The target is a Tsi6 domain-containing protein from Bacteroidota.

Target sequence: MYTDLEDNLTKKYYHEIVGKALLQAKEEYERSPDTPMNISFYNQLLDIKKTVIDHNEVYTKDEAYKKYPMAVMITRNFVAEEANIDYANMLKDIVWGISLYPTMIEE

Starting nanobody, numbered sequentially along the chain: QLQLVESGGGLVQAGGSLRLSCTASGSAEIMGWFRQGPGKEREFVAYIFVSGGSTYYADSVKGRFTISRDNAKNTLYLQMNSLKSEDTAVYYCAAIRDLSRLDYDVWGKGTRVTVSS

All structures and changes in binding here come from computation, not experiment.

The first step mutates the binder's tyrosine 47, just before CDR2, to tryptophan, and tyrosine 104, in CDR3, to asparagine. Both tyrosines rest on the target's helical Val72; Tyr47 also touches its Pro69, and Tyr104 hydrogen-bonds to the Val72 backbone. The variant scores far below the starting design, which remains the reference, the best design so far. No reliable binding pose emerges. Enlarging one ring and removing the other may spoil a close fit around the valine.

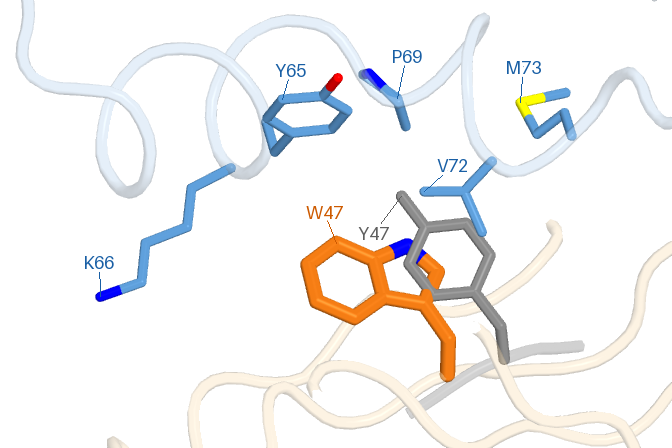
Tyrosine 47 (gray) to tryptophan (orange), with target residues including Pro69, Val72 and Met73 in blue. Here and below, any dashes link polar atoms that lie close in one sampled model; the text goes by what most predictions agree on, which may be fewer bonds.

Step two changes serine 54 to tyrosine in CDR2 and leucine 99 to valine in CDR3. The serine grazes target Lys66, while the leucine lies against target Tyr65 and makes a backbone hydrogen bond to it. The pair is predicted to be very harmful, leaving the binder without a dependable placement. Tyrosine may crowd the lysine, or valine, which branches near the backbone, may distort CDR3.

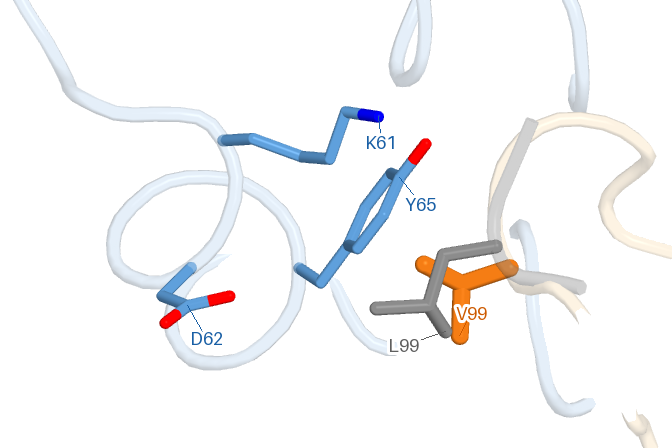
Leucine 99 to valine, overlaid on the reference pose near target Lys61, Asp62 and Tyr65.

Next come serine 100 to leucine and tyrosine 104 to arginine. The serine has a backbone hydrogen bond to target Trp96, and the tyrosine covers target Val72. This variant is predicted to bind far more weakly, and its position is uncertain. A flexible, charged arginine is probably a poor partner for valine, though the larger residue at 100 could also contribute.

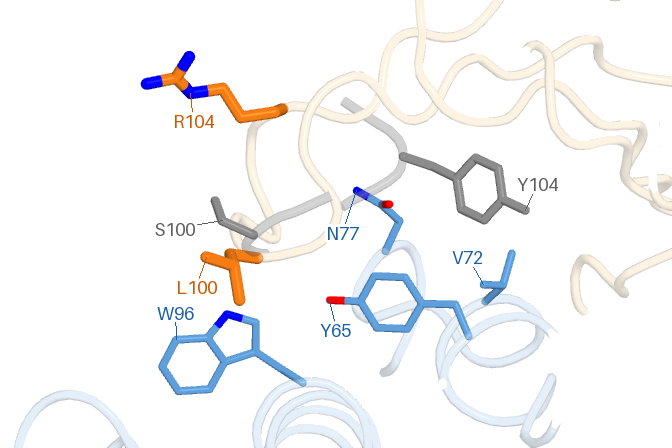
Serine 100 to leucine and tyrosine 104 to arginine, overlaid on the reference pose near target Val72 and Trp96.

Step four mutates serine 54 to aspartate and leucine 102 to tyrosine. The serine only brushes target Lys66; the leucine contacts target Tyr65 and Ala71, with a backbone hydrogen bond to Lys92. The result scores above the reference and replaces it. Asp54 forms a salt bridge with target Lys66. Tyr102 keeps the backbone bond, lies against target Lys92 and Trp96, and hydrogen-bonds to Asp93. The binder's Asp103 also gains contacts with target Thr75 and the Arg76 backbone. Charge pairing, the larger ring or both could explain the gain.

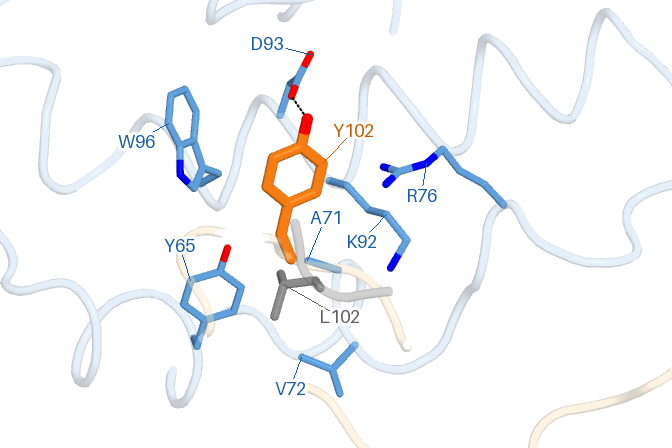
Leucine 102 to tyrosine, among target Tyr65, Lys92, Asp93 and Trp96.

On this new background, step five changes serine 51 to threonine and aspartate 103 to threonine. Ser51, in CDR2, has no lasting target contact, whereas Asp103 hydrogen-bonds to target Thr75 and forms salt bridges with Arg76 and Lys92. Binding is predicted to be much weaker, with no trustworthy pose. Losing the negative charge between two basic residues is the likeliest cause, although the mutations are not tested separately.

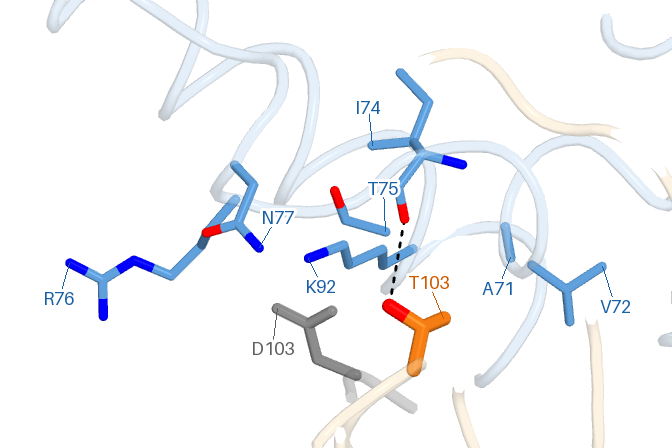
Aspartate 103 to threonine, near target Thr75, Arg76 and Lys92.

Step six combines phenylalanine 49 to tyrosine, leucine 99 to phenylalanine and aspartate 103 to glutamate. In the reference, Phe49 of CDR2 touches target Tyr65 and Lys66, Leu99 touches target Lys61 and Tyr65, and Asp103 pairs with target Arg76 and Lys92. Together they are predicted to be helpful, and all three carry forward. Glu103 preserves both salt bridges, Tyr49 stays on target Lys66, and Phe99 hardly reaches the target. The binder's Tyr102 now rests on target Lys61 and Tyr65. CDR3 may settle more comfortably, but the contacts do not single out a cause.

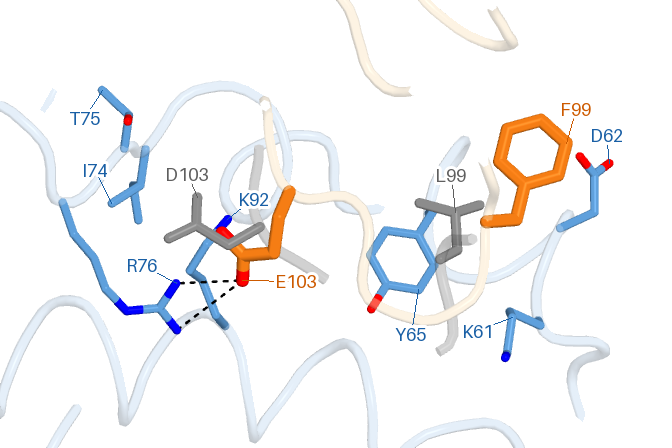
Aspartate 103 to glutamate and leucine 99 to phenylalanine, with target Lys61, Tyr65, Arg76 and Lys92.

Step seven takes tyrosine 56 to histidine and phenylalanine 99 to isoleucine. Tyr56, just after CDR2, sits on target Pro69 and hydrogen-bonds to the Lys66 backbone; Phe99 skims target Lys61. The variant scores far below the reference and cannot be placed reliably. Histidine may be too short to supply both of the tyrosine's interactions, and isoleucine shares the branching of the valine tried earlier.

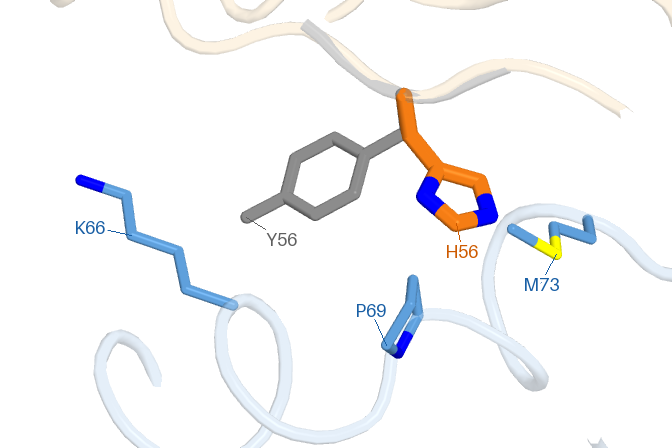
Tyrosine 56 to histidine, overlaid on the reference pose near target Lys66, Pro69 and Met73.

In step eight, the mutations are serine 100 to threonine and tyrosine 102 to phenylalanine. The serine lightly touches target Lys61 and Trp96, and the tyrosine lies on target Lys61 and Tyr65. The design is predicted to bind more weakly. Phe102 nevertheless contacts a broad target patch including Tyr65, Ala71, Val95 and Trp96, while the binder's Arg101 loses its packing against that tryptophan. That loss or the missing hydroxyl may matter; broader contact alone does not ensure a better prediction.

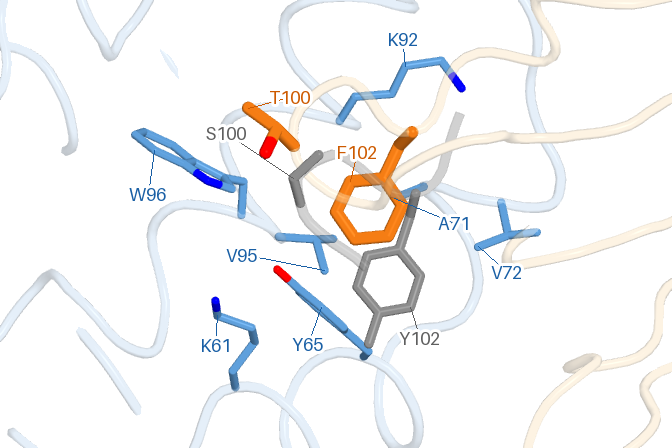
Tyrosine 102 to phenylalanine and serine 100 to threonine, with target Tyr65, Ala71, Val95 and Trp96.

Step nine changes aspartate 54 to serine and tyrosine 102 to threonine. The aspartate pairs with target Lys66, and the ring meets target Lys61 and Tyr65. The combination is predicted to be strongly harmful. The binder adopts a different pose, with Ser54 bonding to the target's Val72 backbone and Thr102 touching its Gln44. Removing a salt bridge and a large side chain together probably leaves the original pose poorly anchored.

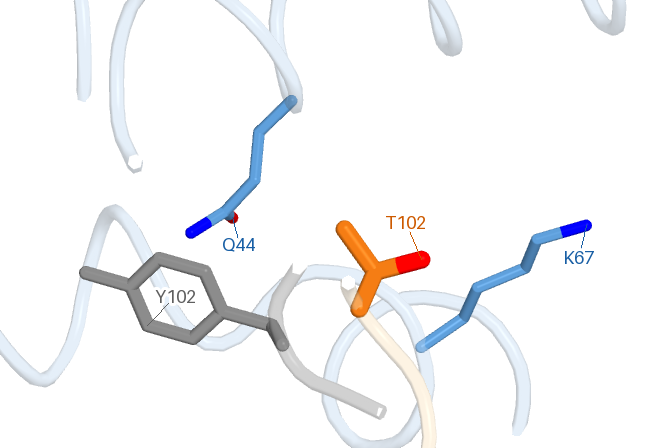
Tyrosine 102 to threonine near target Gln44 and Lys67, with the reference binder overlaid on the new pose.

Step ten mutates isoleucine 30 to threonine in CDR1, tyrosine 47 to lysine and phenylalanine 99 to isoleucine. Ile30 and Tyr47 both contact target Val72, Tyr47 also meets target Pro69, and Phe99 grazes target Lys61. This design scores far below the reference, with no settled pose. A hydroxyl and a charge are plausibly costly to bury against nonpolar valine and proline.

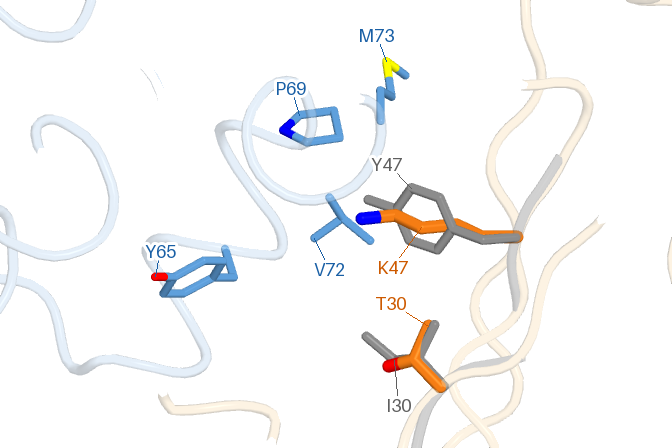
Tyrosine 47 to lysine and isoleucine 30 to threonine, overlaid on the reference pose near target Pro69 and Val72.

The next pair is tyrosine 56 to serine and tyrosine 102 to arginine. The first ring engages target Pro69 and the Lys66 backbone, the second target Lys61 and Tyr65. Much weaker binding is predicted, and no convincing complex forms. Serine lacks the ring's reach, and arginine may be repelled by the target's nearby lysines.

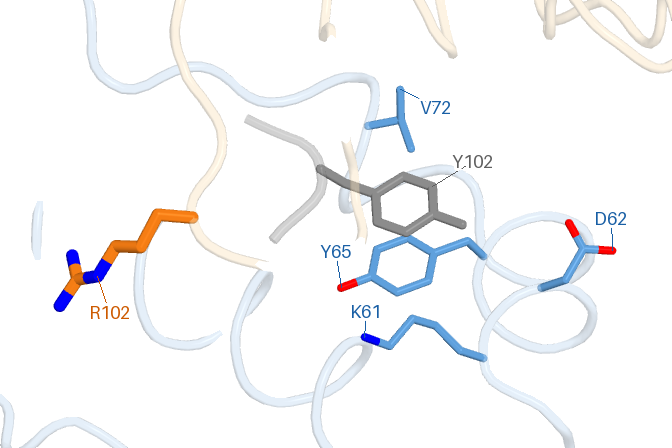
Tyrosine 102 to arginine, overlaid on the reference pose near target Lys61, Asp62 and Tyr65.

Step twelve restores two starting residues, changing tyrosine 49 to phenylalanine and tyrosine 102 to leucine. Tyr49 rests on target Lys66, and Tyr102 on target Lys61 and Tyr65. The reversal is predicted to be harmful. Both replacements contact target Tyr65, but the binder's Arg101 again loses its packing on target Trp96. As in step eight, this suggests that tyrosine at 102 helps position its neighbor, though position 49 may also play a part.

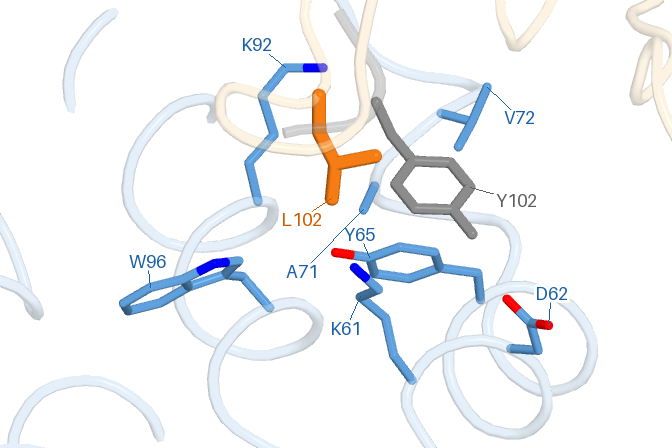
Tyrosine 102 to leucine, among target Lys61, Tyr65, Lys92 and Trp96.

Step thirteen changes aspartate 54 to tryptophan and serine 100 to tryptophan. The aspartate holds the salt bridge to target Lys66, and the serine brushes target Lys61 and Trp96. The variant scores far below the reference and has no clear placement. The charge pair is no longer possible, and either bulky ring may lack room.

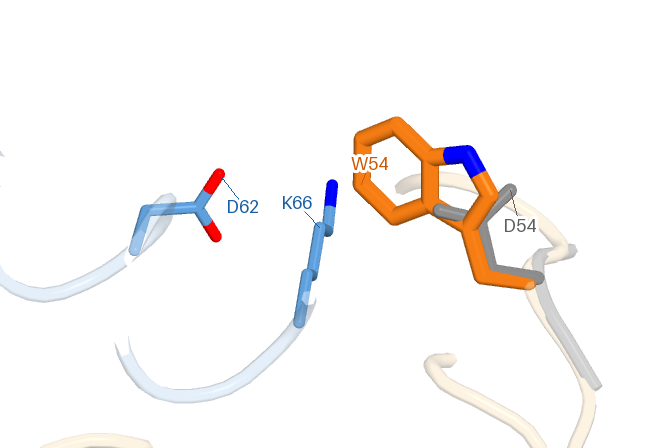
Aspartate 54 to tryptophan, overlaid on the reference pose near target Asp62 and Lys66.

Step fourteen pairs tyrosine 47 to tryptophan with tyrosine 49 to serine. Between them, these tyrosines cover the target's helical Lys66, Pro69 and Val72. The mutations are predicted to be very harmful, and the pose is unresolved. Both variants carrying Trp47 fare badly, hinting at a size limit, although serine at 49 also gives up packing surface.

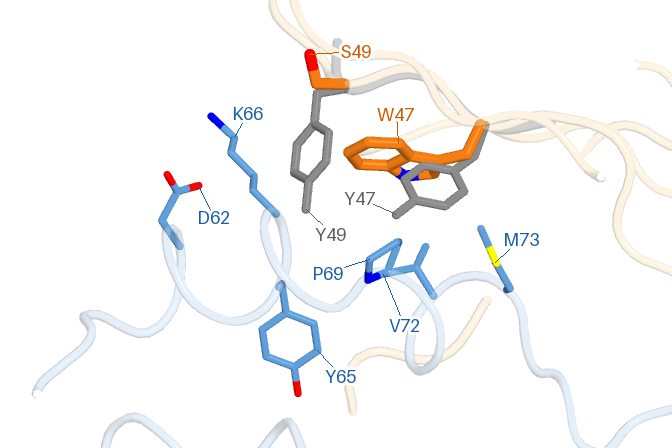
Tyrosine 47 to tryptophan and tyrosine 49 to serine, overlaid on the reference pose near target Lys66, Pro69 and Val72.

Step fifteen takes tyrosine 47 to arginine and serine 100 to tryptophan. The tyrosine sits over target Pro69 and Val72, and the serine just reaches target Lys61 and Trp96. This binder is predicted to bind far more weakly, without a reliable pose. Two suspected problems recur: a charge against a nonpolar patch and excess bulk at 100.

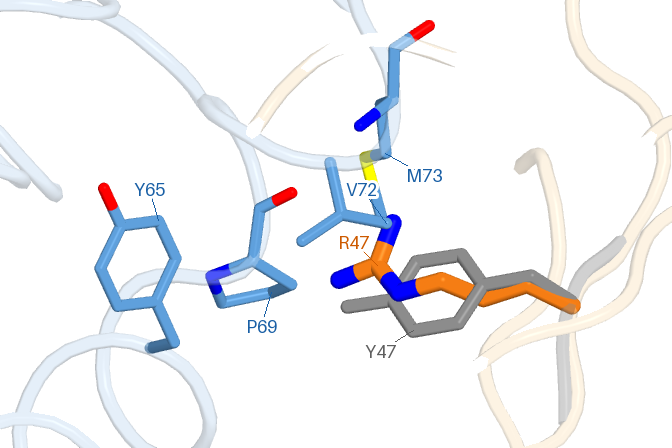
Tyrosine 47 to arginine, overlaid on the reference pose near target Pro69, Val72 and Met73.

Step sixteen mutates tyrosine 102 to leucine and tyrosine 104 to lysine. Tyr102 touches target Lys61 and Tyr65, while Tyr104 both covers target Val72 and bonds to its backbone. The result scores far below the reference, and its placement is uncertain. Leu102 supports a defined pose in other designs, so suspicion falls mainly on losing the ring and hydroxyl at 104.

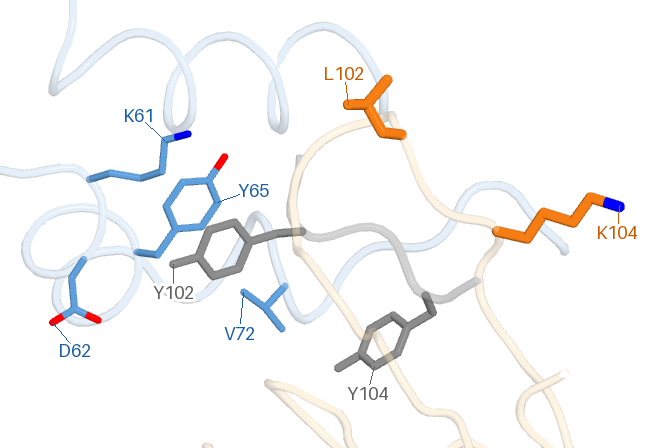
Tyrosine 102 to leucine and tyrosine 104 to lysine, overlaid on the reference pose near target Tyr65 and Val72.

Step seventeen changes phenylalanine 99 to leucine and arginine 101 to lysine. Phe99 skims target Lys61; Arg101 forms salt bridges with target Glu6 and Asp93 and lies against Trp96. The variant is predicted to bind more tightly and becomes the reference. Lys101 keeps the contacts with target Glu6 and Trp96 but not Asp93, and position 99 remains marginal. The binder's Glu103 loses its packing on target Lys92 while keeping the salt bridge. These contacts do not explain the improvement.

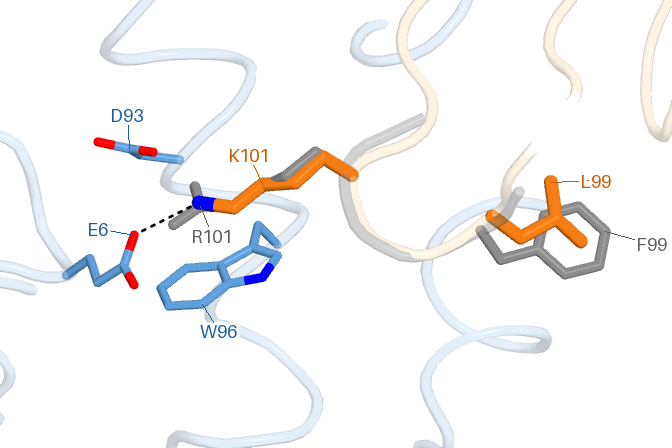
Arginine 101 to lysine and phenylalanine 99 to leucine, with target Glu6, Asp93 and Trp96.

Step eighteen combines tyrosine 49 to alanine, tyrosine 56 to leucine and serine 100 to proline. Tyr49 touches target Lys66, Tyr56 bonds to that residue's backbone and covers target Pro69, and Ser100 now has a backbone hydrogen bond to target Lys61. The design scores below the reference. Leu56 contacts target Pro69 and Met73 without the hydrogen bond, Ala49 only grazes target Tyr65, and Pro100 makes its backbone bond to target Trp96 instead. A looser hold around Lys66 may account for the decline.

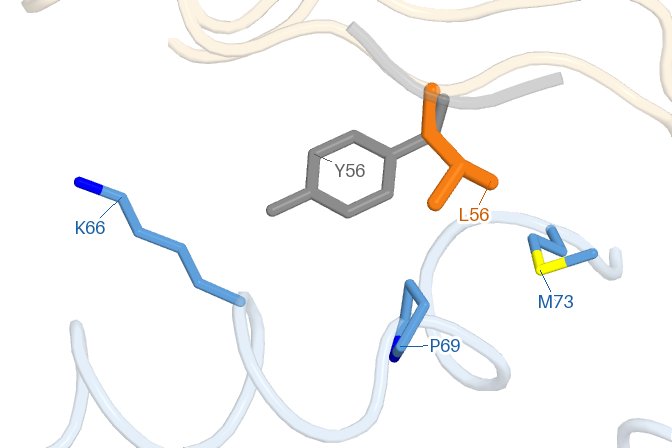
Tyrosine 56 to leucine, beside target Lys66, Pro69 and Met73.

Step nineteen mutates tyrosine 47 to phenylalanine, tyrosine 49 to isoleucine and serine 100 to valine. Tyr47 contacts target Pro69 and Val72, Tyr49 meets target Lys66, and Ser100 bonds to target Lys61. The set is predicted to be harmless, scoring about level with the reference, which is kept. Phe47 retains both contacts, Ile49 lies against target Tyr65 and Lys66, and Val100 loses the backbone bond. The ring at 47 apparently matters more than its hydroxyl, and 49 seems not to need an aromatic residue.

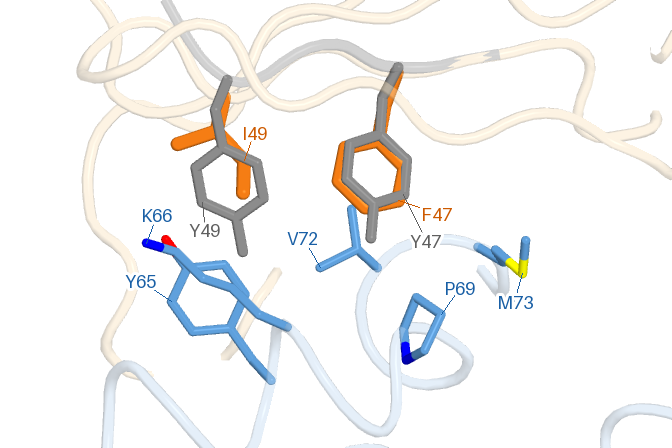
Tyrosine 47 to phenylalanine and tyrosine 49 to isoleucine, with target Tyr65, Lys66, Pro69 and Val72.

The best design overall comes from step seventeen. It scores far above the start and has a confidently predicted interface. It carries phenylalanine 49 to tyrosine, serine 54 to aspartate, arginine 101 to lysine, leucine 102 to tyrosine and aspartate 103 to glutamate, with position 99 back at leucine.

Its sequence is: QLQLVESGGGLVQAGGSLRLSCTASGSAEIMGWFRQGPGKEREFVAYIYVSGGDTYYADSVKGRFTISRDNAKNTLYLQMNSLKSEDTAVYYCAAIRDLSKYEYDVWGKGTRVTVSS

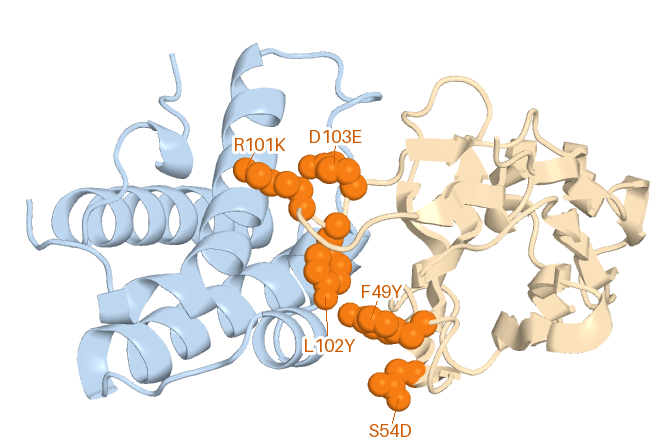
The final complex, with the target pale blue, the binder pale orange and side chains that differ from the start as orange spheres.

Because every step changes several residues, the preferences of single positions remain inferences. The predictions favor a nonpolar and aromatic binder surface over the target's Pro69, Val72 and Met73. On the binder, this means Ile30, Phe44, tyrosine or phenylalanine at 47, and tyrosines at 56 and 104 that also hydrogen-bond to the target's backbone. The binder's Phe34, Arg42 and Trp107, never varied, extend this surface onto the target loop at Thr75 and Phe78. Tyrosine is favored at binder position 102, and a sizeable packing residue at 49.

Around this core, the predictions favor complementary charges: aspartate at 54 for target Lys66, an acidic residue at 103 for target Arg76 and Lys92, and a basic residue at 101, lysine in the best design, for target Glu6. They disfavor binders with tryptophan or a positive charge at 47, large rings at 54, valine or isoleucine at 99, leucine or tryptophan at 100, or threonine or arginine at 102, as well as those that give up the acid at 103 or the tyrosine at 56 or 104.